# Substitutions in a minibinder against a hydrogenase maturation protease

The binder covered a patch on a hydrogenase maturation protease from a Rhodocyclaceae bacterium, formed by two helical stretches and their neighbouring loops. Proline, threonine and isoleucine side chains offered surfaces for packing, with several acidic residues and an arginine around them.

Target sequence: MASRHVVCFGNELHGDDGFGAALHAALVRGRLPPDTRLFRSDAGSPGAIDCFDGCDEVVVVDVLSGYGPPGSVHTLASDAIAPEATAAHGAGVGRLLETVRCILRPQPRIRVVGVEAGRVDAFRPGLSPAVAASLPVALQAVMDCLRWNRRERP

Starting binder, a minibinder of 67 residues: GVTLEERLRVYAVILRAANAPNGGALVRSARRLIRETRPPSQVGYFLELLEHLKPMAARRRRAARRR

Predicted structure:
């Protein structure tokens, strides 16, 4: 039986780094396919690898840097994010995804839904206007990765 | 910072230690290698990774014996 995880990263206390938390809240209010589990996690903790184990597919939600203008939404393969790239909150999801690729067997299929951050300020909560405006597009991108709109349209 | 080649060596050591059925000596050796990693800021990450992989690897060894 297929199982899917959606893992939302980031800290709502640090500006646009709160994007994953905001998308997590939207996903909680929505309807997910029945074999789907939703998580909040911290990319700086290697314990986050647990979110990738025991499932067939993982959708990672996080902020990006260097992929486009602020607020642009991108769906990427796990190896498209540089492991050495620093995020404003320290270790980025790239290092975690490299760890998953090197260590975890069998590996789930991984897609990354990311938004380009405009501002990531320590202890300044709230999304920038560009990133806040991206939430509906990002939500749809997650649902597309889950194949939700193909199977669950009434 | 830590090169890809260095990270791959550390991952291999961690994986070997986590997968060993009686791995006490291998775990101690892995911890020593991790503590020598440069820059030192990476040491905590790799030590925590080792601790998370040990239960996962034990589960996988149980599954493999049924084959």
């Amino acid at each position: 039986m297929a199982s899917r995880h959606v893992v939302c990263f980031g800290n709502e206390l640090h500006g646009d780094d709160g994007f994953g938390a905001a998308l997590h809240a939207a996903l909680v209010r929505g309807r997910l396919p029945p074999d789907t589990r939703l998580f909040r996690s911290d990319a700086g903790s290697p314990g986050a690898i647990d979110c990738f184990d025991g499932c067939d597919e993982v959708v990672v939600v996080d902020v990006l840097s260097g992929y486009g203008p602020p607020g642009s939404v991108h769906t990427l393969a796990s190896d498209a994010i540089a492991p050495e790239a620093t995020a404003a909150h320290g270790a980025g999801v790239g290092r975690l995804l490299e760890t998953v690729r090197c260590i975890l067997r069998p590996q789930p299929r991984i897609r990354v839904v990311g938004v380009e951050a405009g501002r990531v300020d320590a202890f300044r909560p709230g999304l920038s206007p560009a990133v806040a405006a991206s939430l509906p597009v990002a939500l749809q991108a997650v649902m597309d990765c889950l194949r939700w709109n193909r199977r669950e349209r009434p | 910072g830590v090169t890809l080649e260095e990270r791959l060596r550390v991952y291999a050591v961690i994986l070997r230690a986590a997968n060993a059925p009686n791995g006490g000596a291998l775990v101690r050796s892995a911890r020593r290698l991790i503590r020598e990693t440069r820059p030192p800021s990476q040491v905590g990450y790799f030590l925590e990774l080792l601790e998370h992989l040990k239960p996962m690897a034990a589960r996988r060894r149980r599954a493999a014996r049924r084959r």

All structures and outcomes described here were computed, and none was measured.

At the start, the binder's first helix laid Tyr11 against target Glu98, Thr99, Cys102 and Ile103, while its Arg7 formed salt bridges with target Glu84 and Glu98. The third helix ran from target Arg95 across Pro46 to Asp53. Each design was made from the best design so far and compared with it, and substitutions always refer to the binder.

## Y45R/E48D

The Y45R/E48D variant was predicted to bind less strongly. Binder Tyr45 had packed against target Pro46 and Arg95 and hydrogen-bonded to Thr99, while binder Glu48 also rested on Pro46. The variant could not be placed reliably on the target. Losing the ring, adding a positive charge near Arg95 or shortening residue 48 could each have contributed.

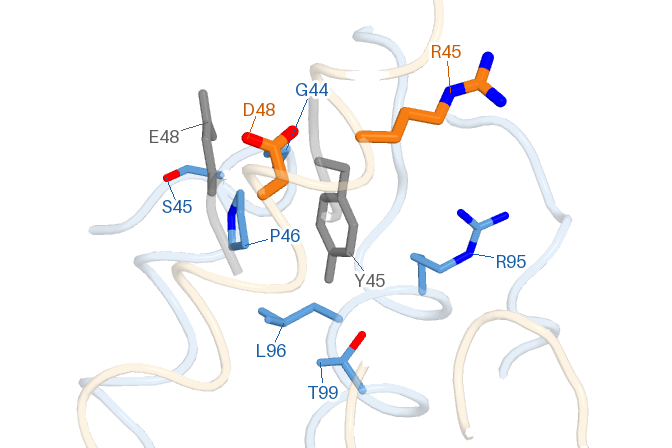
Y45R/E48D laid onto the earlier pose near target Pro46, Arg95 and Thr99, with old side chains gray, new ones orange and target residues blue. Dashes in these pictures mark polar contacts in a single prediction; the discussion ignores those that don't recur across predictions.

## L8D/Y45A

When introduced into this binder, L8D/Y45A was predicted to impair binding. Binder Leu8 had only grazed target Cys102, and no dependable pose emerged for the variant. Alanine removed the ring and hydroxyl of Tyr45, while aspartate put a charge in place of a hydrophobic side chain, so either could have been responsible.

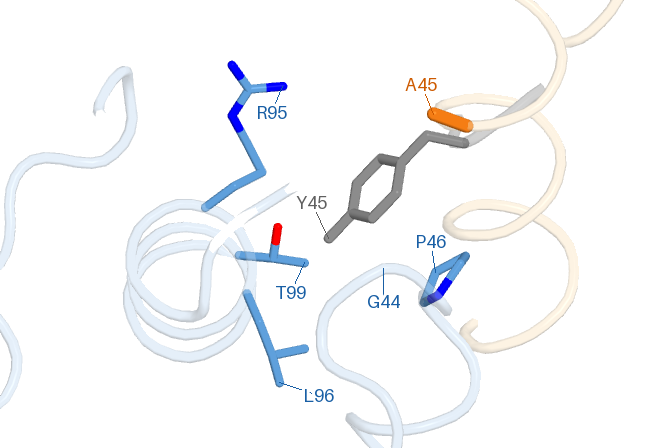
Y45A laid onto the earlier pose near target Pro46, Arg95 and Thr99.

## L49F

With L49F in the binder, predicted affinity fell. Binder Leu49 had nestled against target Pro46 and Thr99, whereas the phenylalanine variant had no well-defined position on the target. Both side chains are hydrophobic, which suggests that the larger, rigid ring fitted this space poorly.

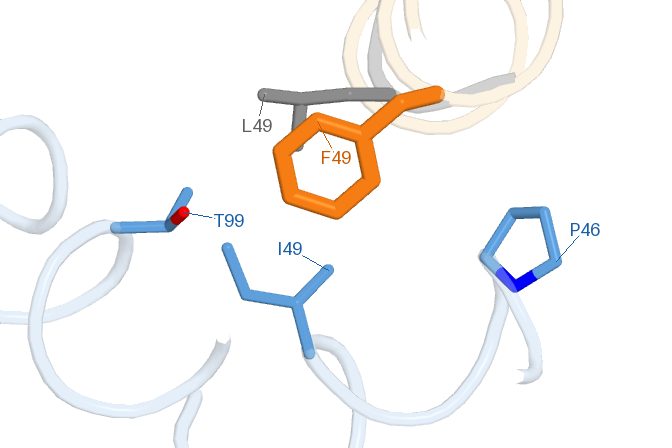
L49F beside target Pro46, Ile49 and Thr99.

## Y45W/M56R

The computed verdict on Y45W/M56R was a loss. Tryptophan kept an aromatic ring at binder position 45 but was bulkier and lacked the hydroxyl, and arginine replaced a methionine that had lain against target Asp53. The modelled arrangement was uncertain, and the two effects could not be separated. The starting binder remained the best design so far.

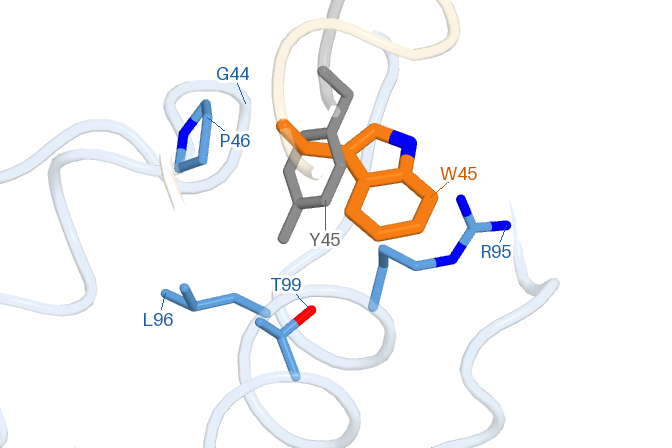
Y45W laid onto the earlier pose near target Pro46, Arg95 and Thr99.

## L4R

The L4R variant was expected to bind much more strongly. Binder Leu4 had merely brushed target Glu98, and Arg4 made no lasting contact, although binder His52 gained packing against target Ile49. A positive charge may suit the neighbourhood of Glu98, but the contacts did not explain so large a gain. L4R was carried forward.

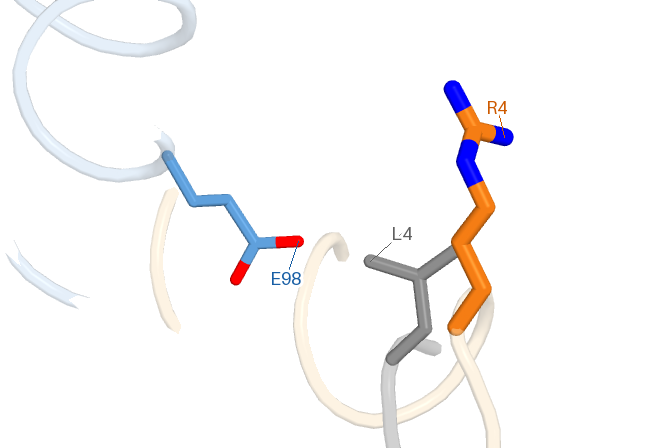
L4R near target Glu98.

## F46Y/M56R

Introducing F46Y/M56R was predicted to impair binding severely. In the best design so far, binder Phe46 leaned on target Arg95, and binder Met56 lightly touched target Asp50 and Asp53. The variant added a hydroxyl at one site and a charge at the other, and it had no trustworthy pose to show which mattered.

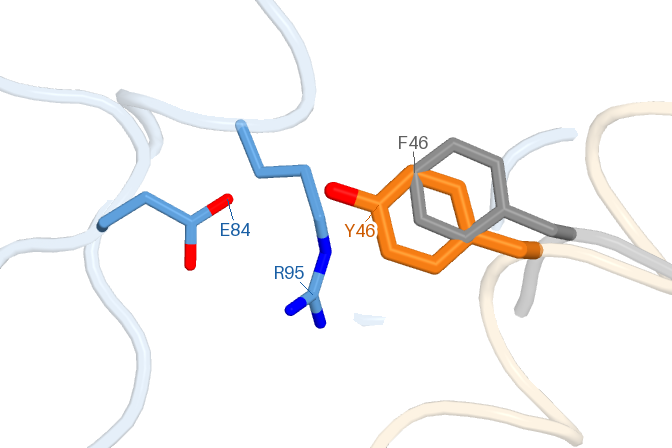
F46Y laid onto the earlier pose near target Glu84 and Arg95.

## M56R

When M56R went into the binder alone, predicted affinity dropped sharply. An arginine near target Asp50 and Asp53 looked complementary on paper, yet the light contacts of Met56 gave way to an uncertain placement of the whole binder. M56R was thus enough to produce a large loss in this background without F46Y.

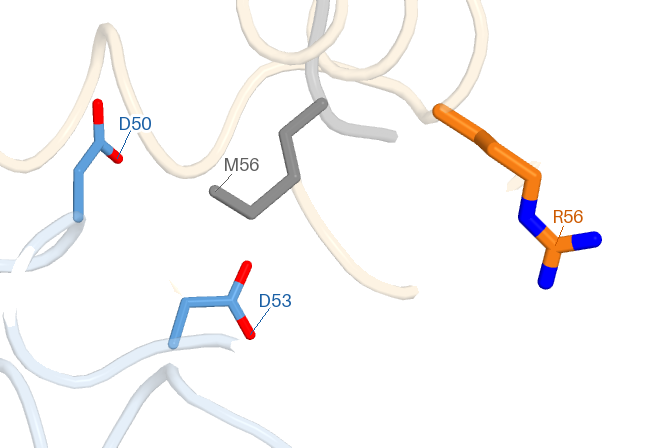
M56R laid onto the earlier pose near target Asp50 and Asp53.

## K54E

The binding prediction for K54E was a large loss. Binder Lys54 had no persistent contact with the target, and the glutamate variant could not be docked with confidence. The charge reversal may have disturbed the binder itself or its attraction to the acidic patch, but the contacts offered no explanation.

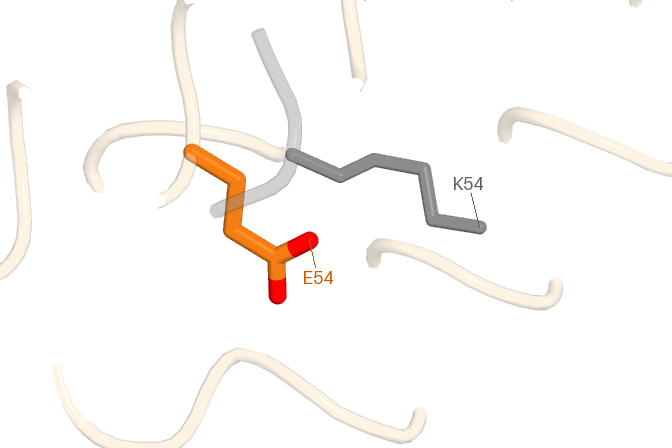
K54E, with no target residue close enough to be drawn.

## K54E/M56R

The K54E/M56R variant was predicted to bind less strongly. Neither Glu54 nor Arg56 engaged the target steadily, so the faint contacts of Met56 with target Asp50 and Asp53 were lost without replacement. The decline was smaller than with either substitution alone, showing that their computed effects did not simply add.

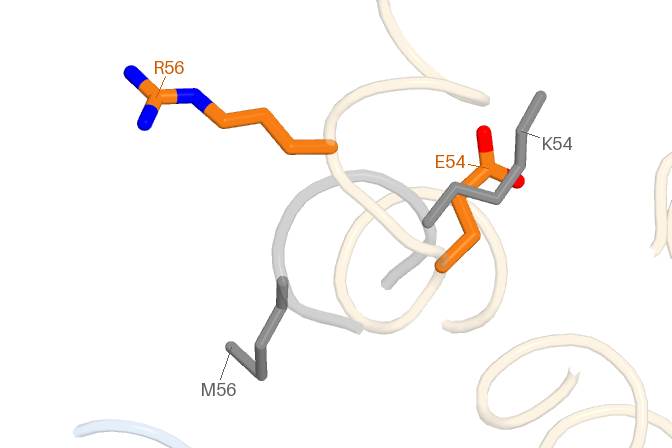
K54E/M56R with the old binder laid onto the new pose and no target residue close enough to be drawn.

## P55R/M56R

Introduced together, P55R/M56R was predicted to improve binding greatly. Binder Arg56 now formed a salt bridge with target Asp53, and binder Gln42 regained a hydrogen bond to target Arg95 that it had made at the start. Position 55 had no stable target contact as either proline or arginine.

Since M56R alone had fared badly, its value evidently depended on its neighbour. Proline lacks a backbone NH and tends to distort helices, so replacing it may have let the third helix present Arg56 to the aspartate. P55R was never tried alone, and both substitutions were carried forward with L4R.

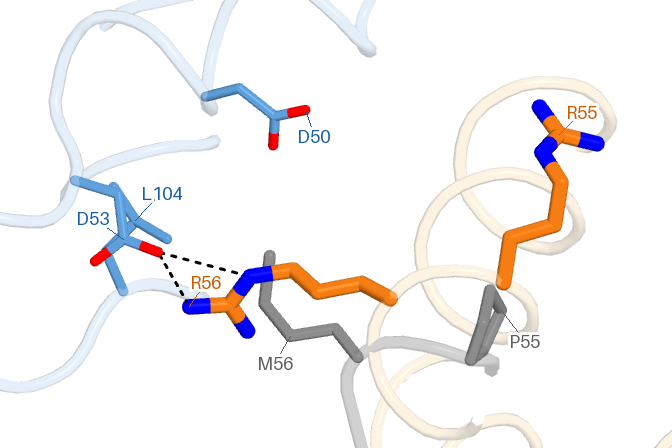
P55R/M56R near target Asp50, Asp53 and Leu104.

## F46Y

When F46Y was put into the updated binder, predicted affinity held. By then binder Phe46 had no regular contact with the target, and Tyr46 made none either. The added hydroxyl apparently had little to gain or disturb, and phenylalanine was kept.

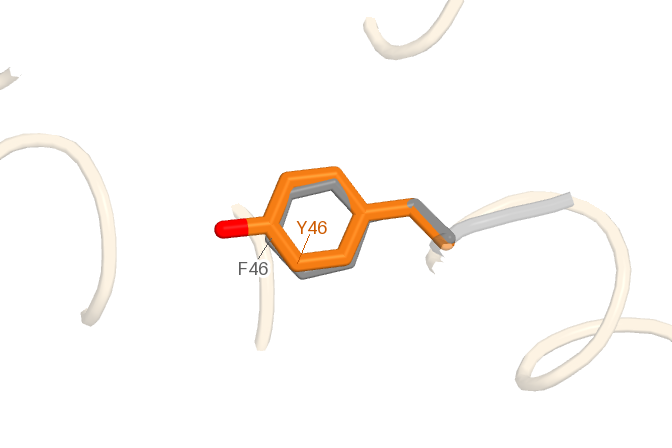
F46Y, with no target residue close enough to be drawn.

## R60K

The computed result for R60K was essentially no change. Binder Arg60 only skimmed target Asp53 in this background, and Lys60 made no sustained contact. Lysine preserved the positive charge and gave up only a marginal interaction, which may explain the tolerance. Arg60 stayed.

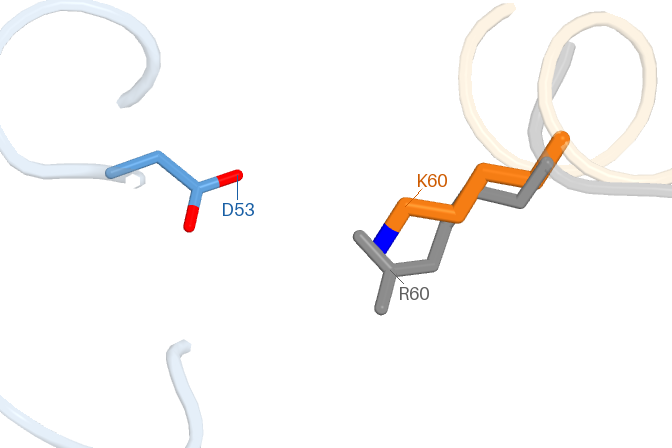
R60K near target Asp53.

## R56K

The R56K variant was expected to bind about as strongly. Binder Arg56 had formed a salt bridge with target Asp53, and Lys56 paired with both Asp50 and Asp53. With Pro55 already replaced, either basic side chain seemed to serve. The additional pairing brought no clear advantage, so arginine was retained.

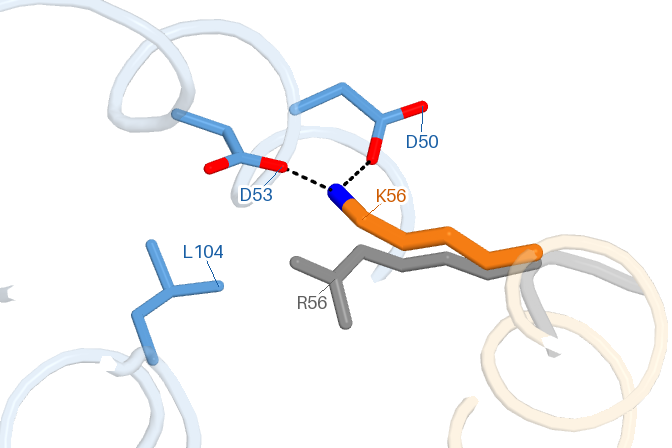
R56K near target Asp50, Asp53 and Leu104.

## Y45Q

In this binder, Y45Q was predicted to weaken binding greatly. Binder Tyr45 had packed against target Gly44, Pro46 and Arg95 and hydrogen-bonded to Thr99, whereas Gln45 only grazed Arg95.

The effects spread along the interface. Binder Leu15, Leu49 and His52 lost their packing on target Ile103, Pro46 and Ile49, respectively. A new hydrogen bond from binder Tyr11 to target Glu98 and new packing of His52 on Pro46 did not compensate. With no other substitution present, this suggested that Tyr45 helped seat the whole binder.

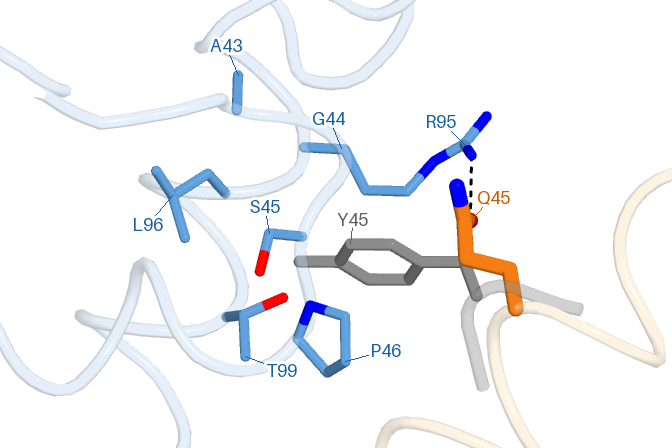
Y45Q near target Gly44, Pro46, Arg95 and Thr99.

## R16E

With R16E in the binder, predicted affinity stayed about level. Neither Arg16 nor Glu16, on the first helix, made a steady contact with the target. This position apparently tolerated a charge reversal, unlike position 54 earlier, but the substitution was not adopted.

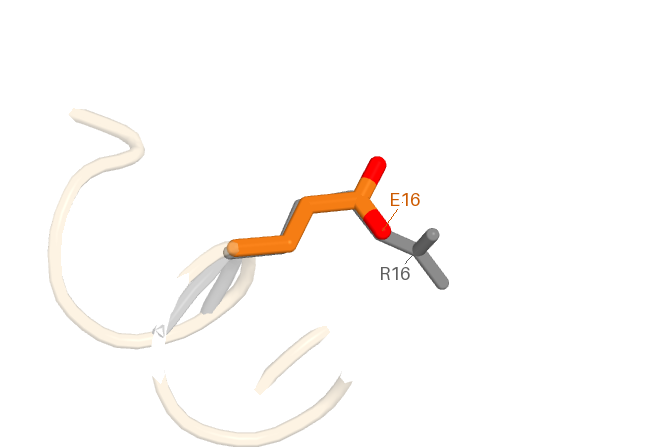
R16E, with no target residue close enough to be drawn.

## R38Y

The binding prediction for R38Y was a gain. Position 38 lay in a binder loop and had no lasting target contact before or after. Elsewhere, binder Tyr11 gained a hydrogen bond to the backbone of target Thr99, and binder Phe46 packed against target Arg95 again, while Gln42 lost its hydrogen bond to that arginine. The benefit was presumably indirect, perhaps through a small shift in how the helices sat. R38Y was carried forward.

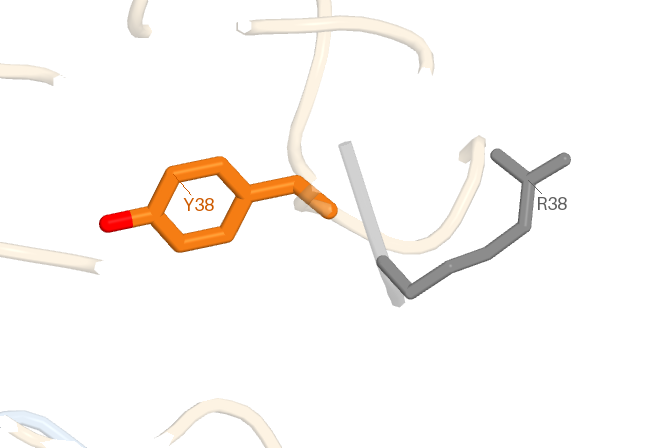
R38Y, with no target residue close enough to be drawn.

## S29A

The S29A variant was predicted to bind about as well as the best design so far. Position 29, on the binder's second helix, did not engage the target as either serine or alanine. Alanine generally favors helices, but no clear benefit appeared, and serine remained.

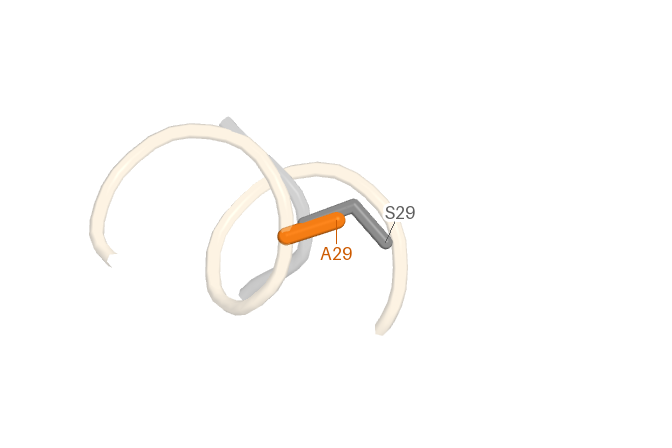
S29A, with no target residue close enough to be drawn.

## Y45D

When introduced into the binder, Y45D was predicted to impair binding. Asp45 packed against target Arg95 and formed a salt bridge with it, but gave up the tyrosine's contacts with Gly44, Pro46 and Thr99. Binder Tyr11 lost its hydrogen bond to the Thr99 backbone, Leu49 left target Pro46, and His52 moved from target Ile49 toward Pro46. A complementary charge was apparently no substitute for a ring and hydroxyl that spanned both helical stretches of the target.

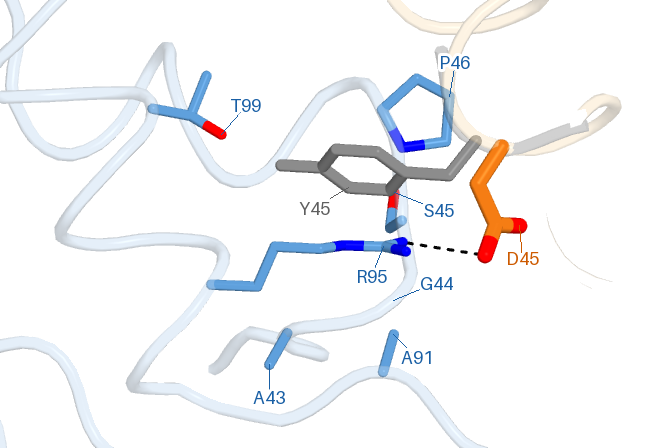
Y45D near target Gly44, Pro46, Arg95 and Thr99.

## R7N/H52N

When R7N/H52N went into the binder, predicted affinity fell steeply. Binder Arg7 had packed against target Pro83 and Glu98 and formed salt bridges with Glu84 and Glu98, while Asn7 offered only a hydrogen bond to Glu98. Binder His52 had packed on target Gly47 and Ile49 and hydrogen-bonded to Asp50, while Asn52 just brushed Pro46 and Gly47.

Binder Tyr11 traded its hydrogen bond to the Thr99 backbone for one to Glu98, Glu48 gained one to target Ser45, and Arg56 paired with Asp50. These additions did not offset the losses. Both asparagines were smaller than the residues they replaced, and neither could be blamed individually.

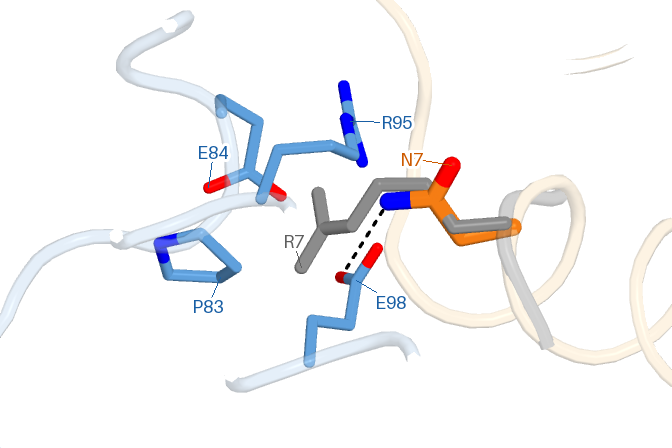
R7N near target Pro83, Glu84, Arg95 and Glu98.

## What this target wants from a binder

The best design overall carried L4R/R38Y/P55R/M56R. It had a confidently modelled interface and was predicted to bind far more strongly than the starting binder.

Its sequence: GVTREERLRVYAVILRAANAPNGGALVRSARRLIRETYPPSQVGYFLELLEHLKRRAARRRRAARRR

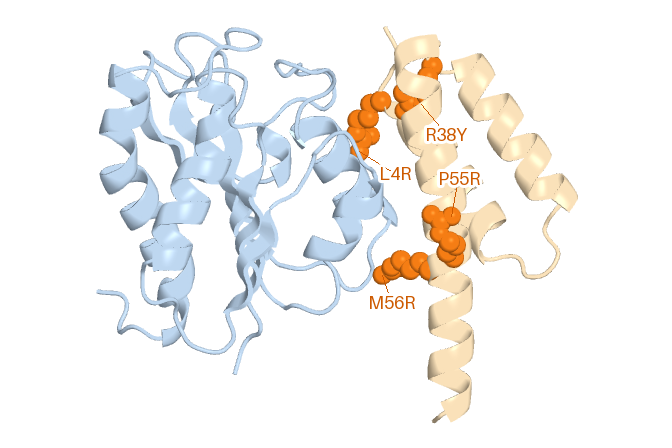
The whole final complex, with the target pale blue, the binder pale orange and the side chains that differ from the start as orange spheres.

The predictions favored a core of aromatic and aliphatic side chains. Binder Tyr45 had the clearest support, spanning target Gly44, Pro46, Arg95 and Thr99, and every design that replaced it fared worse. Beside it, leucine suited position 49 better than phenylalanine. Binder Tyr11 covered target Glu98, Thr99, Cys102 and Ile103, with Leu15 and Leu53 also resting on Ile103, although these three binder positions were never varied.

At the edges, the models favored positive charges facing the target's acids: Arg7 toward Glu84 and Glu98, and arginine or lysine at position 56 toward Asp53, where Arg60 also formed a salt bridge in the final complex. Binder His52 linked target Gly47, Ile49 and Asp50. Arg56 paid off only together with P55R, while Arg4 and Tyr38 helped without steady contacts of their own.

The predictions argued against replacing Tyr45, putting a bulky ring at position 49, reversing the charge of Lys54, changing Arg7 and His52 together to asparagine, and installing Arg56 while Pro55 remained.